The target is an Lsr2 protein from Streptosporangiales, possibly a single domain of it.

Target sequence: MANQPLYTLIDGEPVLSHEAVALLIDMPPETVRAEWQRQAAQGEPGMTLPDSWVKRGKRIRKEVAAALGHEPGMKEAVDHLAAKARAS

Starting binder sequence: SAFEKLTKKVMSILRIYKDKIMAEIESPDFSYEEAIEILDEALKEVKKAIDDFVAKHPDLADDASALDAKALYAFGNLYRAVAAENERRNQ

Predicted structure:
Amino acid sequence: MANQPLYTLIDGEPVLSHEAVALLIDMPPETVRAEWQRQAAQGEPGMTLPDSWVKRGKRIRKEVAAALGHEPGMKEAVDHLAAKARAS
Amino acid sequence: SAFEKLTKKVMSILRIYKDKIMAEIESPDFSYEEAIEILDEALKEVKKAIDDFVAKHPDLADDASALDAKALYAFGNLYRAVAAENERRNQ
């Protein structure tokens, strides 16, 4: 099975995989994939942001900022969290 | 609120372009280059909308970042769908 990158840079913007989103909100990747599939089946292209995902994302972003000493960009946050996951 | 308006704008862009991409994928006249151009334009529109919002509301940057992550994930799925259809037609 092929390894999929966490993101692909398109004009400097990191378009994300479900694994990258899962890192950003500290959830299992399959949960992210299932929610996207649920929304797509309803004709919603991933449009609903569950409040719990927003809250988790804010917490994770704060932790990354504290670790880095500055507010992270999206690519930087994903890279940090991926490296942290490998080291644990 | 201003963030609700941003969210609706971003989601509207994503819905419009998702519908365009799905229609293109189903078309006998599917063009990979055209589909990519459509997605590139949409990505730029979303980036501009979010950047403009954060410039005006720096205190809401974290909320905008969460929305940005959702949008970047949605775009990732659309780019992958276009690539998969291109591969299917060129096998």
């Amino acid at each position: 099975m092929a390894n999929q990158p966490l993101y692909t840079l398109i004009d400097g913007e990191p378009v994300l995989s479900h694994e990258a989103v899962a890192l950003l909100i500290d959830m299992p990747p399959e949960t992210v994939r299932a929610e996207w599939q649920r929304q797509a089946a309803q004709g919603e292209p991933g449009m609903t942001l569950p409040d719990s995902w927003v809250k988790r994302g804010k917490r994770i972003r704060k932790e990354v900022a504290a670790a880095l000493g500055h507010e992270p960009g999206m690519k930087e946050a994903v890279d940090h969290l991926a490296a942290k996951a490998r080291a644990s | 609120s201003a963030f609700e308006k941003l969210t609706k704008k971003v989601m509207s862009i994503l819905r419009i372009y998702k519908d365009k991409i799905m229609a293109e994928i189903e078309s006998p006249d599917f063009s990979y280059e055209e589909a990519i151009e459509i997605l590139d334009e949409a990505l730029k529109e979303v980036k501009k909308a979010i950047d403009d919002f954060v410039a005006k509301h720096p205190d809401l940057a974290d909320d905008a970042s969460a929305l940005d992550a959702k949008a970047l994930y949605a775009f990732g799925n659309l780019y992958r769908a276009v690539a998969a259809e291109n591969e299917r037609r060129n096998q």

All structures and binding effects described here are computed predictions, not experimental measurements.

Trial 1 takes the starting binder as the parent and changes Arg80 to Ser. This arginine, in binder helix 3, hydrogen-bonds to the backbone of target Leu16. Predicted binding is much weaker, and the parent is kept. The variant has no reliable placement on the target; serine is probably too short to reach the backbone as arginine does.

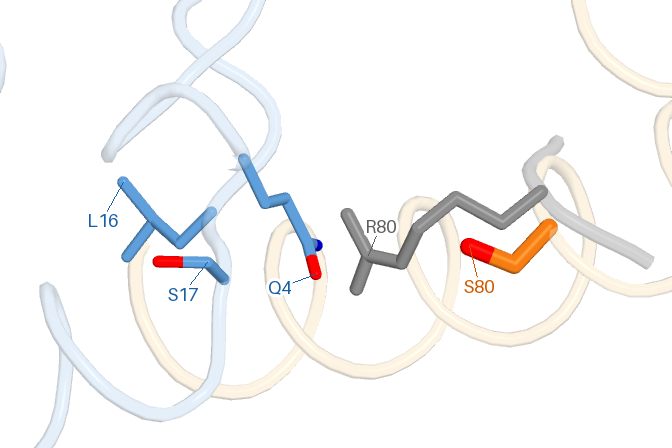
Arg80 to Ser, overlaid on the parent's pose, with the old side chain in gray, the new one in orange and target Gln4, Leu16 and Ser17 in blue. In every panel, a dashed line is a polar contact in that particular model; some don't hold up in repeat predictions, and the text doesn't count them.

Trial 2 changes Gly76 to Val, where helix 3 just grazes target Val15 and Leu16. The substitution is predicted to be severely damaging and is dropped. No dependable complex emerges. Glycine may let the helix approach the target strand more closely than a branched side chain allows.

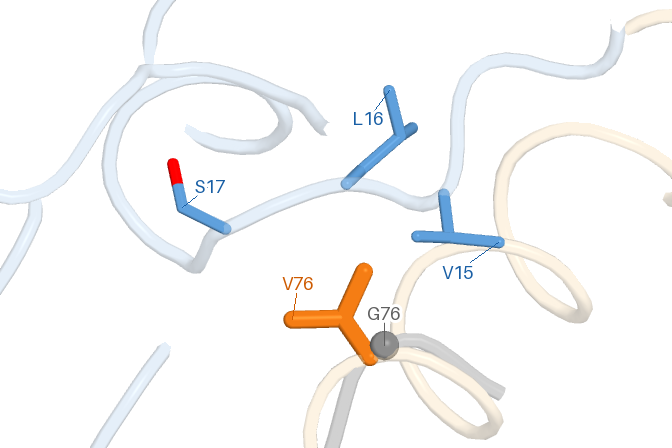
Gly76 to Val, overlaid on the parent's pose beside target Val15, Leu16 and Ser17.

Trial 3 changes Arg80 to Asn, again replacing the hydrogen-bond partner of the target Leu16 backbone. This is expected to reduce affinity, so arginine stays. The new contacts are uncertain. Asparagine can donate hydrogen bonds, but likely not across the distance arginine spans.

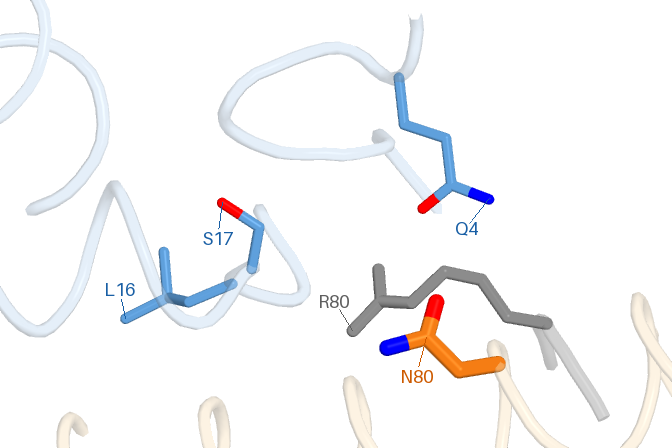
Arg80 to Asn, with target Gln4, Leu16 and Ser17.

Trial 4 changes Ala69 to Arg in helix 3, where the alanine methyl rests against target Met74. Predicted binding is far weaker, and the parent stands. The bound arrangement is unresolved, but a long, charged side chain plausibly fits poorly in this small nonpolar space.

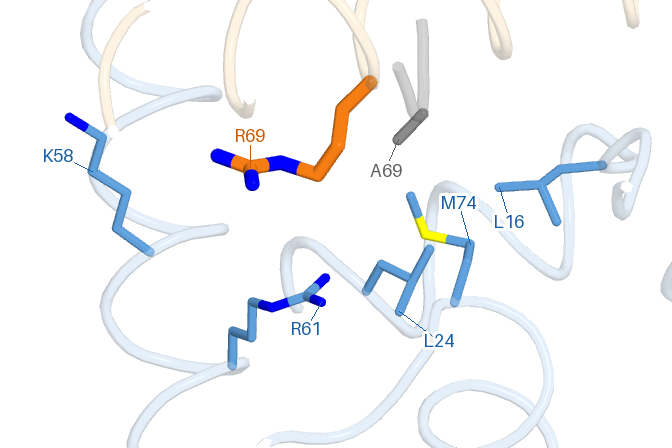
Ala69 to Arg, among target Leu16, Leu24, Lys58, Arg61 and Met74.

Trial 5 changes Arg80 to Gln, putting a longer amide in place of the side chain that bonds to the target Leu16 backbone. A large loss of affinity is expected, and the substitution is discarded. No trustworthy contacts can be assigned. With serine, asparagine and glutamine all falling short, the position seems to need arginine's reach, its charged guanidinium group, or both.

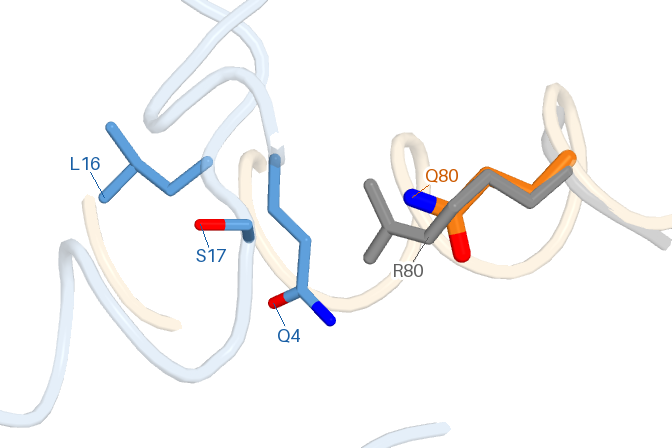
Arg80 to Gln, near target Gln4, Leu16 and Ser17.

Trial 6 changes Tyr73 to Gln. The helix 3 tyrosine nestles among target Leu16, Ser17, His18, Val21, Val32 and Trp36. The change is predicted to be highly damaging, so tyrosine is retained. The variant cannot be positioned with confidence. A flexible polar amide presumably cannot fill this largely hydrophobic pocket as an aromatic ring does.

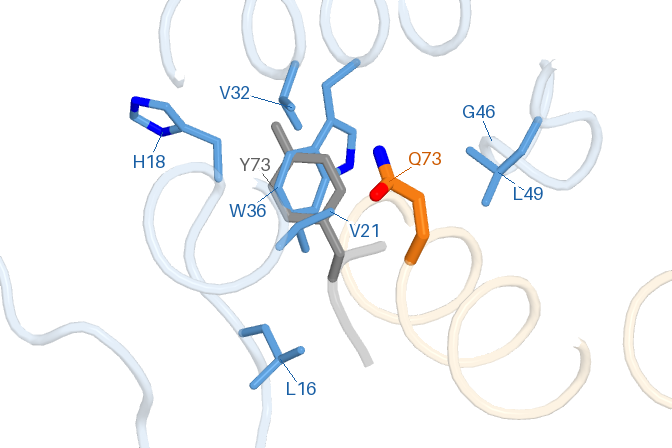
Tyr73 to Gln, with target residues including Leu16, His18, Val21, Val32 and Trp36.

Trial 7 changes Leu43 to Glu in helix 2, where leucine lies against target Ile10, Glu13 and Val15. Predicted binding weakens sharply, and the parent is unchanged. The resulting interface is uncertain. Glutamate would bring a charge against two nonpolar side chains and close to the like charge of target Glu13, and either could explain the loss.

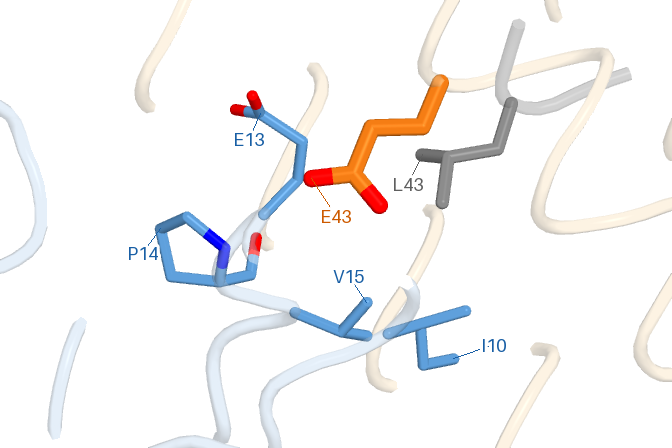
Leu43 to Glu, facing target Ile10, Glu13, Pro14 and Val15.

Trial 8 changes Leu72 to Pro. This helix 3 leucine contacts target Pro14, Val15, Leu16 and Met74, and its backbone hydrogen-bonds to that of Leu16. The substitution is expected to reduce affinity greatly and is not kept. No convincing bound structure results. Proline lacks an amide hydrogen and probably distorts the helix where the two backbones meet.

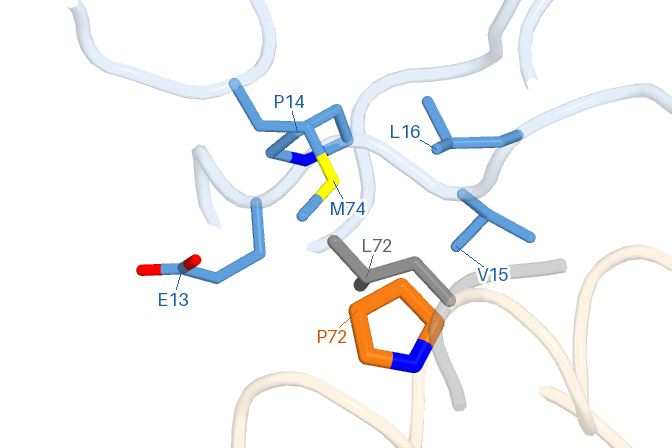
Leu72 to Pro, with target Glu13, Pro14, Val15, Leu16 and Met74.

Trial 9 changes Leu72 to Trp, enlarging the side chain between target Met74 and the strand from Pro14 to Leu16. Binding is predicted to be much weaker, so leucine remains. The variant's placement is unreliable, but the indole may be too bulky to let the backbones stay within hydrogen-bonding distance.

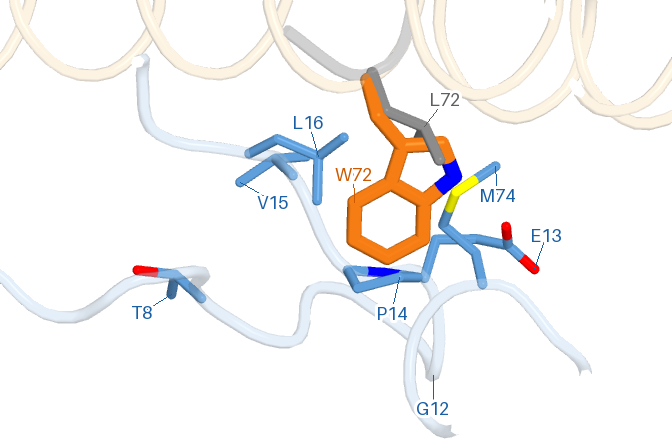
Leu72 to Trp, overlaid on the parent's pose, with target residues including Pro14, Val15, Leu16 and Met74.

Trial 10 changes Phe75 to Pro, at a helix 3 position that only brushes target Val15. The predicted damage is large, and the substitution is set aside. No well-defined complex is obtained. Since the original contact is so slight, a disrupted helix or lost packing within the binder is the likelier cause.

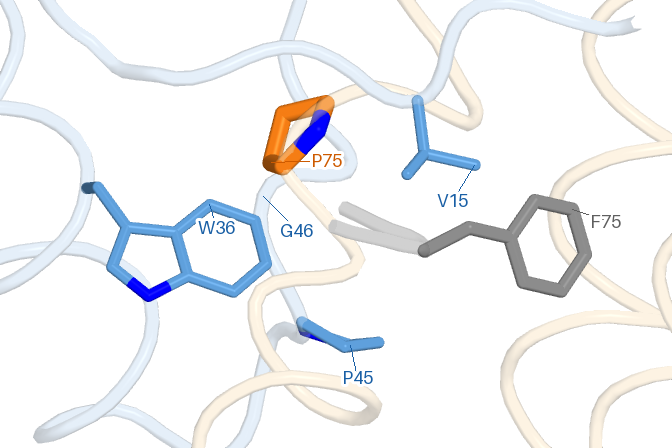
Phe75 to Pro, overlaid on the parent's pose, with target Val15, Trp36, Pro45 and Gly46.

Trial 11 changes Leu72 to Val, a smaller nonpolar residue for the site touching target Pro14, Val15, Leu16 and Met74. Expected affinity falls steeply, and the parent is retained. Valine's contacts cannot be established. Branching next to the backbone may crowd the target strand, and valine also favors helices less than leucine does.

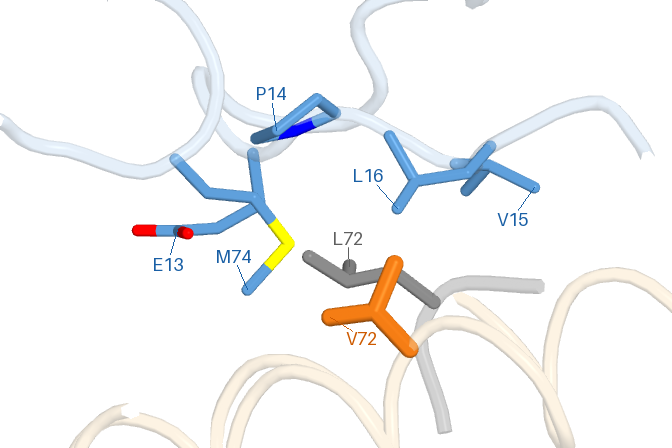
Leu72 to Val, beside target Glu13, Pro14, Val15, Leu16 and Met74.

Trial 12 changes Ala69 to Trp, replacing the methyl that touches target Met74 with an aromatic side chain. Predicted binding is weaker, so alanine stays. The binding geometry is again in doubt. Together with the arginine result, this suggests that room is limited here, even for an uncharged residue.

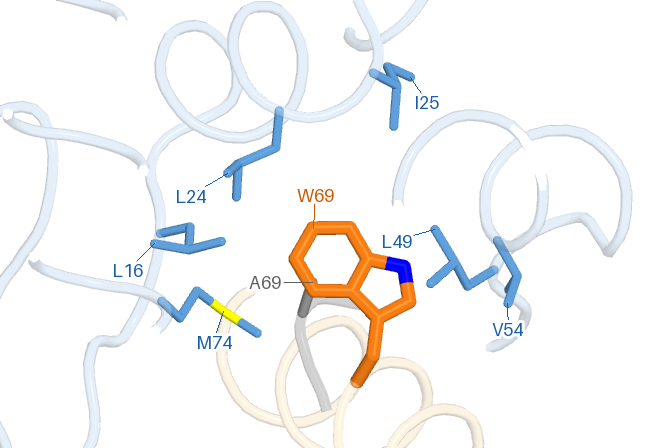
Ala69 to Trp, among target Leu16, Leu24, Ile25, Leu49, Val54 and Met74.

Trial 13 changes Leu72 to Ser, placing a small polar group where leucine meets target Pro14, Val15, Leu16 and Met74. The substitution is predicted to be tolerated, with essentially no change, and the parent keeps leucine. Serine preserves the backbone hydrogen bond and the contacts with target Leu16 and Met74, and adds a hydrogen bond to the target Pro14 backbone. Elsewhere, binder Ala69 loses touch with target Met74, and binder Asp51 replaces Asp68 as the like charge near target Glu13. The new bond may offset the lost packing, a compensation that the proline, tryptophan and valine variants apparently lack.

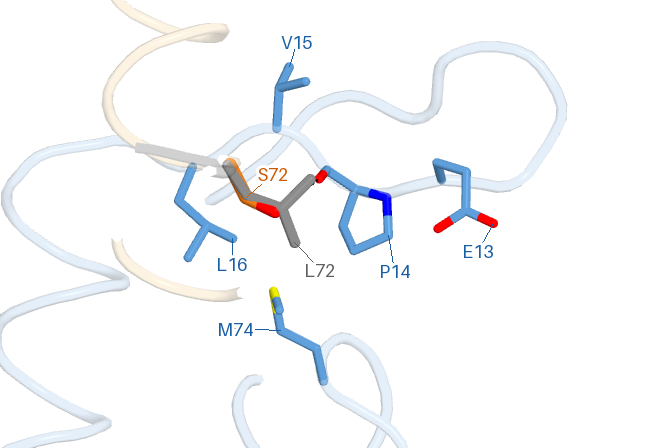
Leu72 to Ser, with target Glu13, Pro14, Val15, Leu16 and Met74.

Trial 14 changes Ser65 to Phe in helix 3, where serine touches and hydrogen-bonds to target Arg61. Predicted binding is much stronger, and this variant becomes the parent. Phenylalanine gives up the hydrogen bond but lies against target Arg61, Gly73 and Met74. Covering this broader surface with a ring probably outweighs a polar bond for which water can compete.

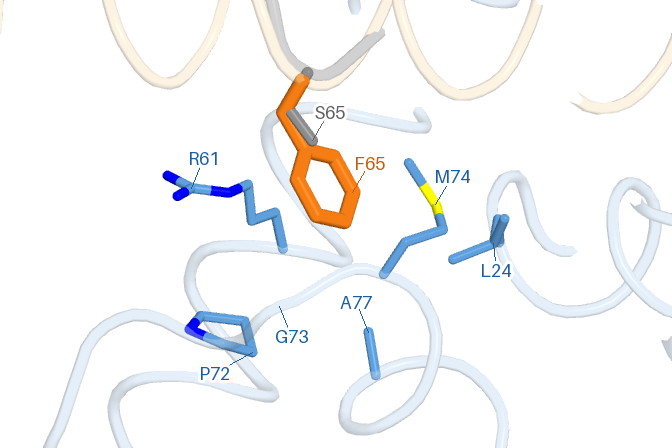
Ser65 to Phe, with target Leu24, Arg61, Pro72, Gly73, Met74 and Ala77.

Trial 15 changes Lys70 to Thr in helix 3. In the new parent, lysine contacts target Met47, Thr48 and Leu49 and hydrogen-bonds to the Met47 backbone. The substitution is predicted to be advantageous and is carried forward with Phe65. Threonine keeps only the contact with target Leu49. Binder Asp62 shifts its packing from target Arg61 to Lys58, while binder Leu43 and Asp68 both draw away from target Glu13. The reduced local contacts do not explain the gain, though easing the repulsion between binder Asp68 and target Glu13 may contribute.

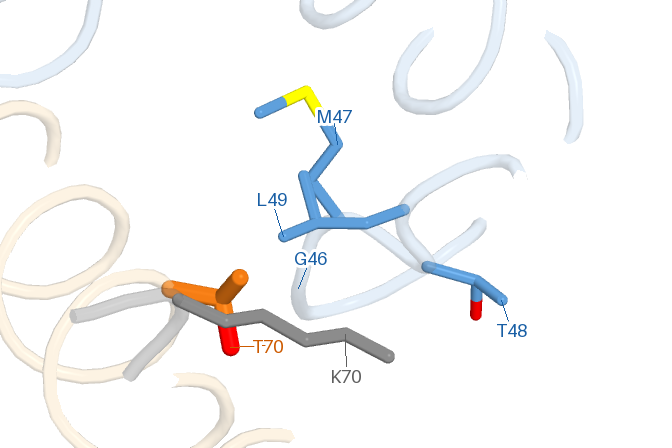
Lys70 to Thr, beside target Gly46, Met47, Thr48 and Leu49.

Trial 16 changes Asp40 to Lys in helix 2, where aspartate makes only glancing contact with target Ile10. This is expected to enhance affinity, and Lys40 joins the parent. Lysine lies along target Ile10 and Asp11 and forms a salt bridge with the latter. Binder Leu39 now meets target Ile10, binder Phe75 settles against target Val15, and binder Tyr79 trades target Val15 for Thr8. Reversing the charge opposite an acidic loop residue likely accounts for the benefit, perhaps helped by the adjusted packing.

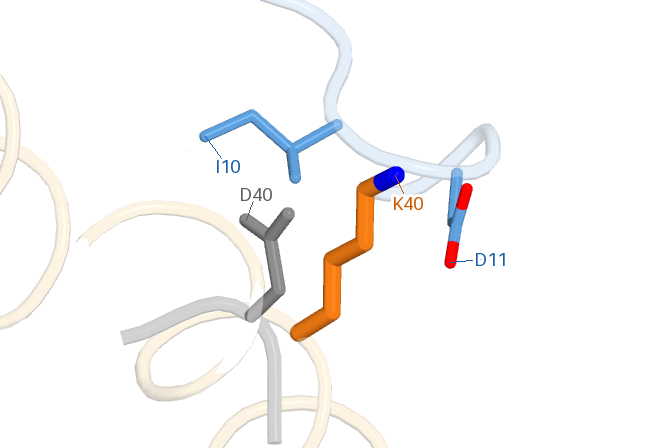
Asp40 to Lys, facing target Ile10 and Asp11.

Trial 17 changes Asp68 to Ile, at a helix 3 position resting on target Met74. Predicted binding is about the same, so the parent keeps aspartate. Isoleucine touches the same methionine. Binder Phe3 gains contact with target Val54, and binder Met11 with target Glu44 and Gly46. Meanwhile, binder Lys40 loses its salt bridge, and binder Phe65 and Tyr73 lose contact with target Gly73 and Met47, respectively. These shifts may simply cancel out.

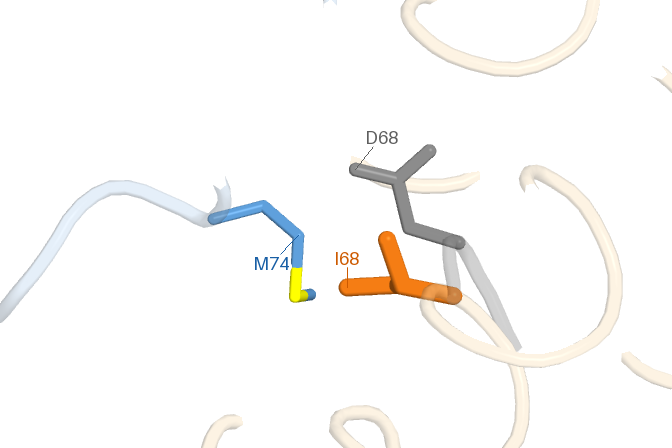
Asp68 to Ile, next to target Met74.

The best design overall is the trial 16 variant, which combines Ser65 to Phe, Lys70 to Thr and Asp40 to Lys. Its predicted binding is far stronger than that of the starting binder, and its interface is modelled with confidence.

Final binder sequence: SAFEKLTKKVMSILRIYKDKIMAEIESPDFSYEEAIEILKEALKEVKKAIDDFVAKHPDLADDAFALDATALYAFGNLYRAVAAENERRNQ

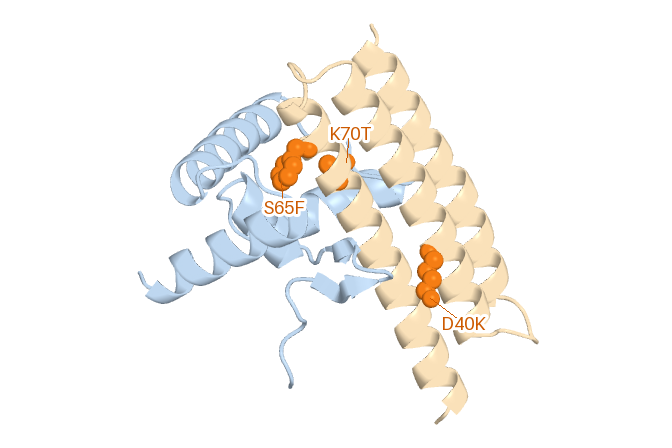
The whole final complex, with the target in pale blue, the binder in pale orange and the substituted binder side chains Lys40, Phe65 and Thr70 as orange spheres.

For this target, the predictions favor a binder whose helix 3 lies close against the target strand from Pro14 to Leu16, with an aromatic anchor on either side. Binder Tyr73 fills the pocket that includes target Val21, Val32 and Trp36, and binder Phe65 covers target Arg61, Gly73 and Met74. Small residues are preferred at binder positions 69 and 76, and arginine at 80 reaches the target Leu16 backbone. Binder position 72 accepts leucine or serine, both of which keep the hydrogen bond between the backbones, while threonine is favored over lysine at 70.

On helix 2, the predictions favor nonpolar Leu43 against target Ile10 and Val15, with positive charges facing the nearby acids. Binder Lys40 pairs with target Asp11, and binder Lys47, which no trial varies, pairs with target Glu13. The binder changes to avoid, by these predictions, are proline within helix 3, added bulk at 69 or 76, valine or tryptophan at 72, a negative charge at 43, loss of the ring at 73, and shorter neutral side chains at 80.